Client: The target is dUTPase from Mesomycoplasma hyorhinis: MNFKDIFEHQKQLDILFTNSMKQRNQEINSKKISMQKVMALIIEIGEFANEIESFKYWKVNKKNNIEKMKEEYVDAIHFLSSLANEHNLDYILEAKFVESKNLDDQFLKTFYLATKFGYSKKTEDLKDLFEHFLAFIFLLNFTFEEVKSAYLQKAKINLQRINSNY

The starting design is a 76-residue minibinder: SDEEEENRREKLQQVVDYLEERGAHDKAEKVRRLKDSEDVELSEEEFIFIGFALAGAAVGDLETFMRYFEDFARNH

The predicted pose of the binder on its target:
Amino acid sequence: MNFKDIFEHQKQLDILFTNSMKQRNQEINSKKISMQKVMALIIEIGEFANEIESFKYWKVNKKNNIEKMKEEYVDAIHFLSSLANEHNLDYILEAKFVESKNLDDQFLKTFYLATKFGYSKKTEDLKDLFEHFLAFIFLLNFTFEEVKSAYLQKAKINLQRINSNY
Amino acid sequence: SDEEEENRREKLQQVVDYLEERGAHDKAEKVRRLKDSEDVELSEEEFIFIGFALAGAAVGDLETFMRYFEDFARNH
Repeated sequence: MNFKDIFEHQKQLDILFTNSMKQRNQEINSKKISMQKVMALIIEIGEFANEIESFKYWKVNKKNNIEKMKEEYVDAIHFLSSLANEHNLDYILEAKFVESKNLDDQFLKTFYLATKFGYSKKTEDLKDLFEHFLAFIFLLNFTFEEVKSAYLQKAKINLQRINSNY
Repeated sequence: SDEEEENRREKLQQVVDYLEERGAHDKAEKVRRLKDSEDVELSEEEFIFIGFALAGAAVGDLETFMRYFEDFARNH
């Protein structure tokens, strides 16, 4: 999967965010901002998981809002792409699956890898995390083009918020 | 954004409450510092545990999710 366009667009958004902070005389601490991005990423992966509800084995009538699933998925892609740009990650990425190919096992592995990257700050751990998160595209029968389209739509909303609040 | 910041603080507060209920007061204080955007040093174990608790809060059922995770981790 080619993330070049997503990473380039995210880089432009991150520059605008940083410039907005400077115009507001806000302190810029890159380590604190990176930590906040990791925490935000964990939250977005969890909110994505909550739209799928695979962990809720007791619930008979689970959610099935495909558009909300895609929205939460691309919110995580936003933070992953921002972190990828901080690490100069190569934009050719491939999905990595847990052996079971079970949604719950994929989520648990992905959460583990997010915490591991947050502690290690190693580029190879970020790549492993990103590629395990990409497996959800195939596990949910999305396409990469659907994800890219949803990312661009959400990025317009985020840009509007930067211009109005920063 | 303000919504993202408030959501982050809310999820971190749920983790604080979870840890205090379990008697992990030192970890709860560290999470409170994270919520308040203060500097905090975490060991690798603390980071992994807090990160999974935060994931549980975000999934919308911290206690059930953490029990499920603990069972999973014990078998691996």

What does the site look like?

Consultant: It is mostly helical. The target offers nonpolar side chains, including Met39, Ile42, Ile43, Leu108, Phe111 and, on a loop, Phe55, alongside polar ones such as Lys32, Gln36 and Glu47. All structures and binding effects here are computed, and only experiments could confirm them.

Client: Binder Leu12, in helix 1, rests against target Met39. What does Leu12Met do?

Consultant: Predicted binding is about unchanged, so the parent, meaning the best design so far, stays. Methionine also meets Met39, and one nonpolar side chain seems to stand in for the other.

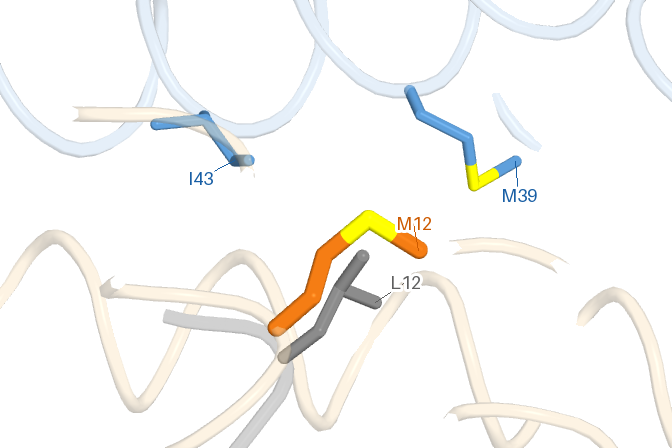
Leu12Met with target Met39 and Ile43, showing the old side chain in gray, the new in orange and target residues in blue. These views use one predicted model apiece and draw its polar contacts as dashes; some don't hold up in repeat predictions, and the text doesn't count them.

Client: And Tyr68His, in helix 4? The tyrosine lies against target Phe55 and Leu108.

Consultant: It is predicted to be harmless, but is not kept. Histidine only grazes those residues, suggesting that close contact here is dispensable.

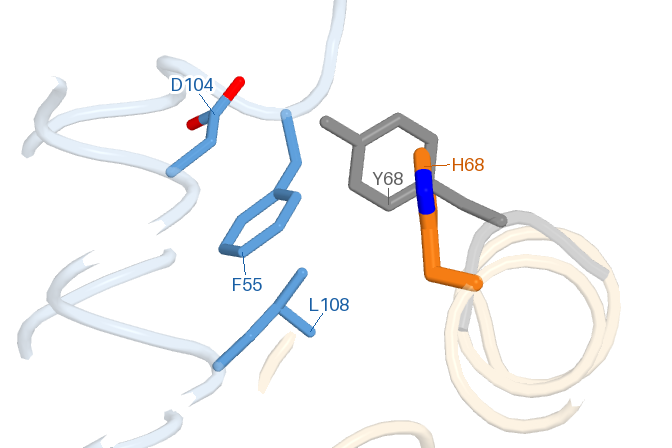
Tyr68His with target Phe55, Asp104 and Leu108.

Client: Binder Lys11, in helix 1, leans on target Ile43. What about Lys11Glu?

Consultant: That variant is a far poorer predicted binder and is dropped. It has no reliable modelled position on the target. One possible cause is repulsion between the new negative charge and nearby target Glu47.

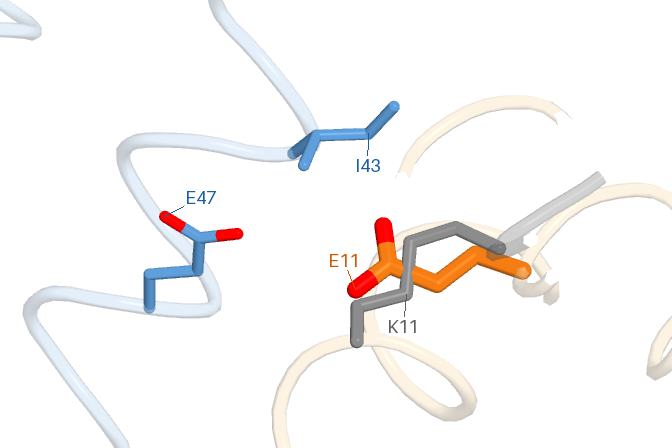
Lys11Glu with target Ile43 and Glu47.

Client: In helix 3, binder Phe47 touches target Met35, Thr115, Gly118 and Tyr119. How does Phe47Met fare?

Consultant: Predicted binding is improved, and this becomes the parent. Methionine touches the same residues, so the contacts don't explain the gain. Perhaps a flexible chain settles there more easily than a rigid ring.

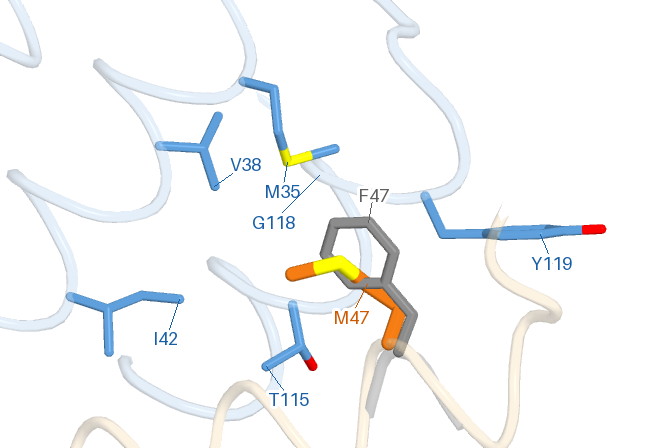
Phe47Met with target Met35, Thr115, Gly118 and Tyr119.

Client: Further along that helix, Val59 meets target Gly46 and Phe55. What happens with Val59Met?

Consultant: It is predicted to strengthen binding and is carried forward. Methionine keeps both contacts and also reaches target Ala49 and Phe111, although binder Met47 loses touch with target Met35. The longer side chain probably fills nonpolar space that valine leaves empty.

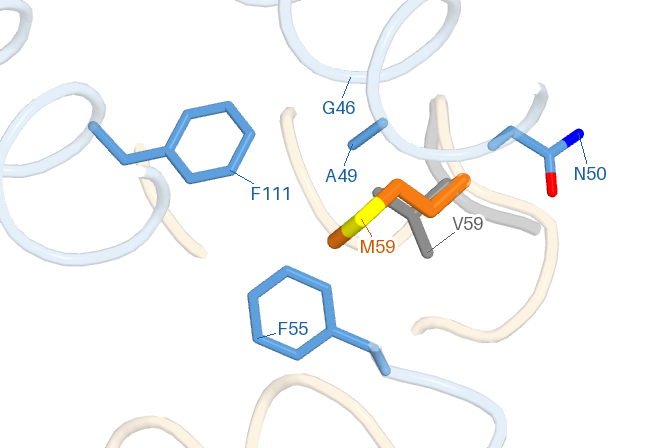
Val59Met with target Gly46, Ala49, Asn50, Phe55 and Phe111.

Client: Consider Met47Ile, Leu54Tyr, Ala58Arg and Phe72Lys together. In the parent, Met47 contacts target Thr115, Gly118 and Tyr119; Leu54, target Met39, Ile42 and Ile43; Ala58, target Ile43 and Gly46; and Phe72, target Leu108.

Consultant: The predicted effect is strongly negative, so the parent stays. No dependable bound arrangement emerges. Added bulk and charge plausibly suit this largely nonpolar surface badly, but no single substitution can be blamed.

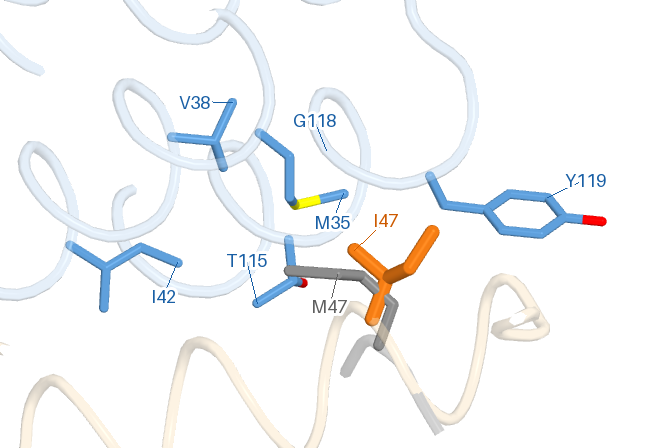
Met47Ile, laid onto the parent's pose, with target Met35, Thr115, Gly118 and Tyr119.

Client: What about Ala73Met, in helix 4, where alanine has no consistent target contact?

Consultant: The predicted effect is neutral, and it is not adopted. Methionine finds no lasting partner either.

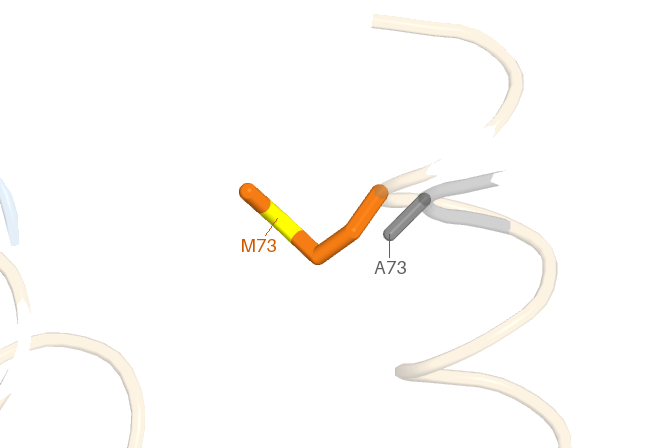
Ala73Met, with no target residue close enough to draw.

Client: Binder Gly51, in helix 3, just brushes target Ile42 and Thr115. What does Gly51Lys do?

Consultant: It is predicted to weaken binding greatly and is discarded. The variant cannot be placed with confidence. Glycine probably lets the helix lie close to the target, leaving no room for a long, charged side chain.

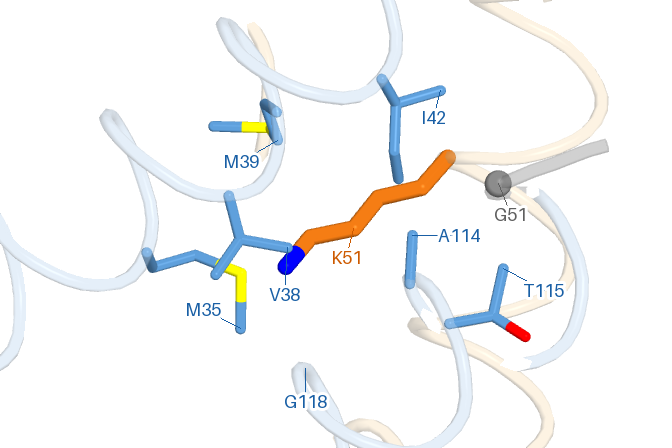
Gly51Lys, laid onto the parent's pose, with target Met35, Met39, Ile42 and Thr115.

Client: Back at binder Tyr68, against target Phe55 and Leu108, how does Tyr68Leu compare?

Consultant: Predicted binding is much the same, and tyrosine stays. Leucine keeps Phe55 but gives up Leu108. Together with the histidine variant, this suggests a tolerant position.

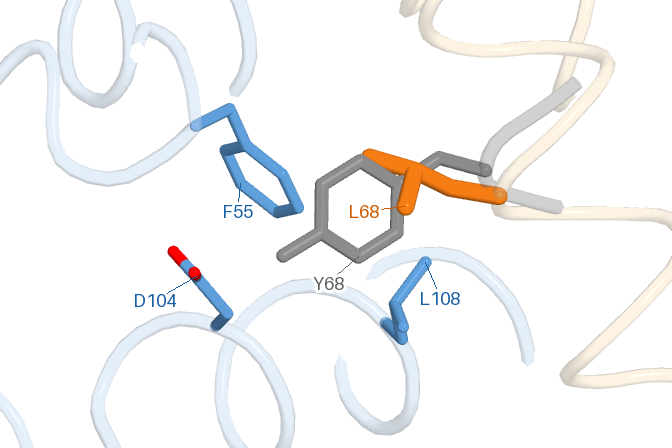
Tyr68Leu with target Phe55, Asp104 and Leu108.

Client: Now take Leu34Pro, Phe52His, Leu54Ile and Met59Glu together. Leu34 touches target Met39; Phe52, target Phe111, Tyr112 and Thr115; Leu54, target Met39, Ile42 and Ile43; and Met59, target Gly46, Ala49, Phe55 and Phe111.

Consultant: Predicted binding is sharply reduced, and none is kept. The modelled complex is too uncertain to give contacts. Proline may disrupt helix 2, while histidine and glutamate bring polarity to nonpolar contacts, but the individual effects cannot be separated.

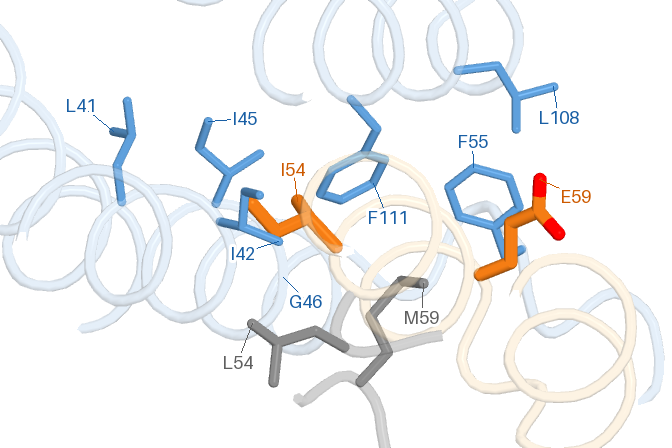
Met59Glu and Leu54Ile, laid onto the parent's pose, with target Ile42, Gly46, Phe55 and Phe111.

Client: Binder His76, at the chain's end, has no regular contact with the target. What of His76Gln?

Consultant: It makes no real difference to predicted binding, so the parent stands. Glutamine does not engage the target either.

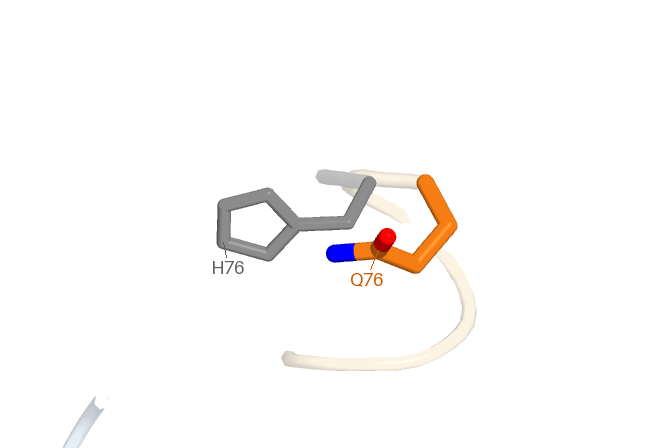
His76Gln, with no target residue near enough to show.

Client: And Ser43Glu, in a binder loop? The serine skims target Tyr119.

Consultant: Predicted binding holds level, and serine is retained. Glutamate's contact with Tyr119 is just as marginal, which may be why it matters little.

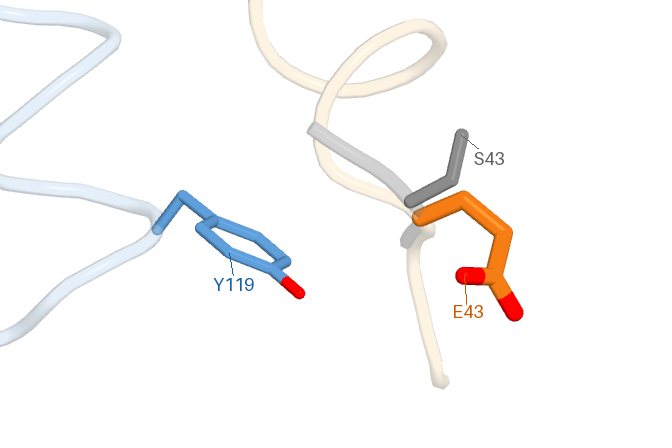
Ser43Glu with target Tyr119.

Client: How about Val31Ala, Ser37Asp, Glu63Pro and Asp71Glu together? Of the old residues, only loop residue Ser37 steadily engages the target, through a backbone hydrogen bond to Lys32 and a hydrogen bond to Gln36.

Consultant: This variant is a better predicted binder and becomes the parent. Asp37 preserves both hydrogen bonds, and the other new residues make no steady target contact. Elsewhere, binder Asp39 gains a salt bridge with target Lys32, binder Arg8 meets target Met39, and binder Ile48 meets target Tyr112. A more acidic loop may suit the positive Lys32, but the credit belongs to the whole set.

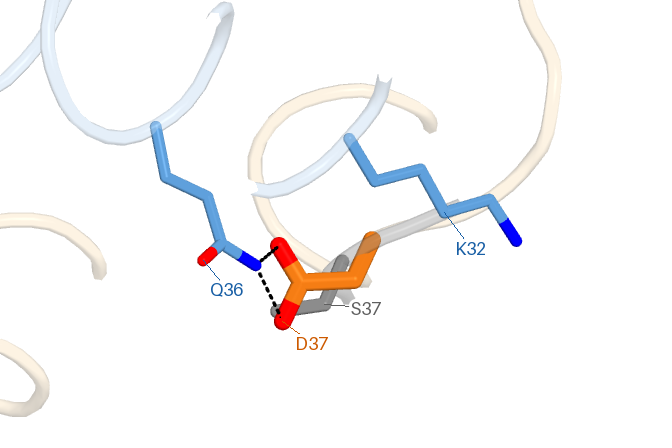
Ser37Asp with target Lys32 and Gln36.

Client: Binder Ala58, in helix 3, sits against target Ile43 and Gly46. What does Ala58Ile give?

Consultant: It is predicted to be very harmful, so alanine remains. Isoleucine keeps those contacts, reaches target Glu47 and adds a backbone hydrogen bond to target Asn50. However, the salt bridge to target Lys32 disappears, as do the contacts of binder Arg8 with target Met39 and binder Lys11 with target Ile43. Extra bulk opposite Gly46 probably shifts the binder, so local gains come at a wider cost.

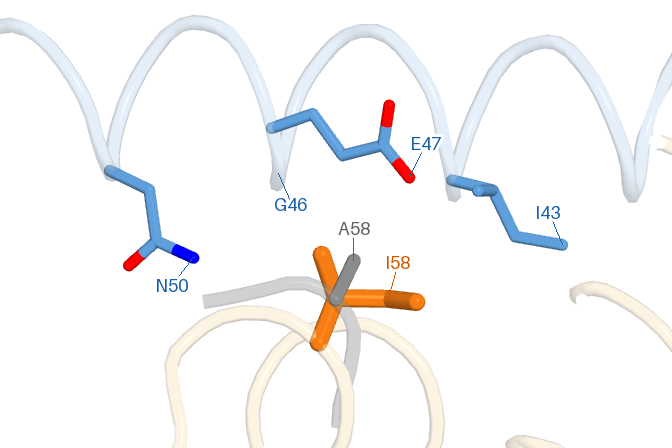
Ala58Ile with target Ile43, Gly46, Glu47 and Asn50.

Client: Binder Glu4, in helix 1, lightly touches target Phe79. What about Glu4His?

Consultant: Predicted binding is essentially unchanged, and the parent stays. Histidine rests more fully on Phe79, but binder Ile48 and Tyr68 lose target Tyr112 and Leu108, respectively. These shifts may cancel out.

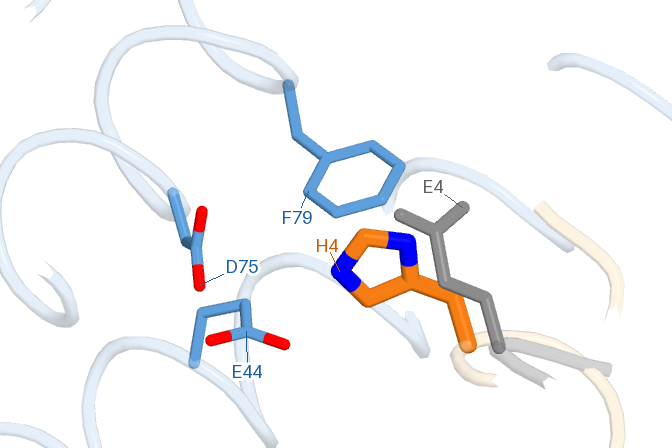
Glu4His with target Glu44, Asp75 and Phe79.

Client: Which design is best overall?

Consultant: The one carrying Phe47Met and Val59Met plus Val31Ala, Ser37Asp, Glu63Pro and Asp71Glu. It is a far better predicted binder than the start, with a confidently modelled interface: SDEEEENRREKLQQVVDYLEERGAHDKAEKARRLKDDEDVELSEEEMIFIGFALAGAAMGDLPTFMRYFEEFARNH

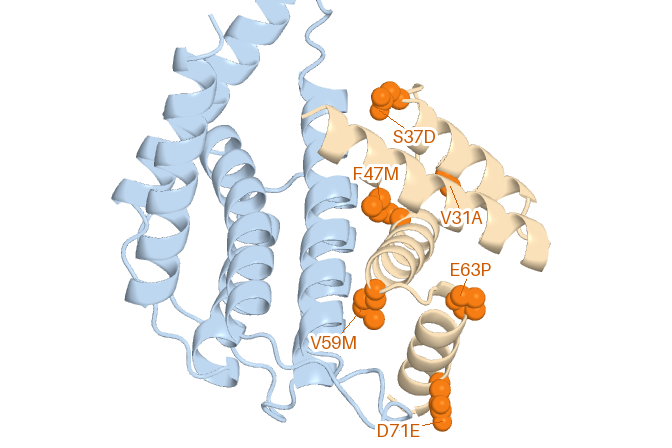
The final complex, with the target pale blue, the binder pale orange and side chains that differ from the start as orange spheres.

Client: So what does this target want from a binder?

Consultant: The predictions favor a nonpolar face on binder helix 3. Met47 lies against target Thr115 and Tyr119, Phe52 against target Phe111 and Tyr112, Leu54 against target Met39, Ile42 and Ile43, and Met59 reaches target Phe55 and Phe111. Single substitutions support both methionines, whereas Phe52 and Leu54 change only in groups. Between these larger residues, the predictions favor keeping Gly51 and Ala58 small.

Around that core, binder Phe65, Tyr68 and Phe72 cover the patch formed by target Phe55 and Leu108, with some freedom at position 68. Binder Asp37 and Asp39 engage target Lys32, and binder Asn7 hydrogen-bonds to target Glu47. The predictions argue against a negative charge at binder position 11, bulk at 51 or 58 and, less certainly, charged side chains within the nonpolar face.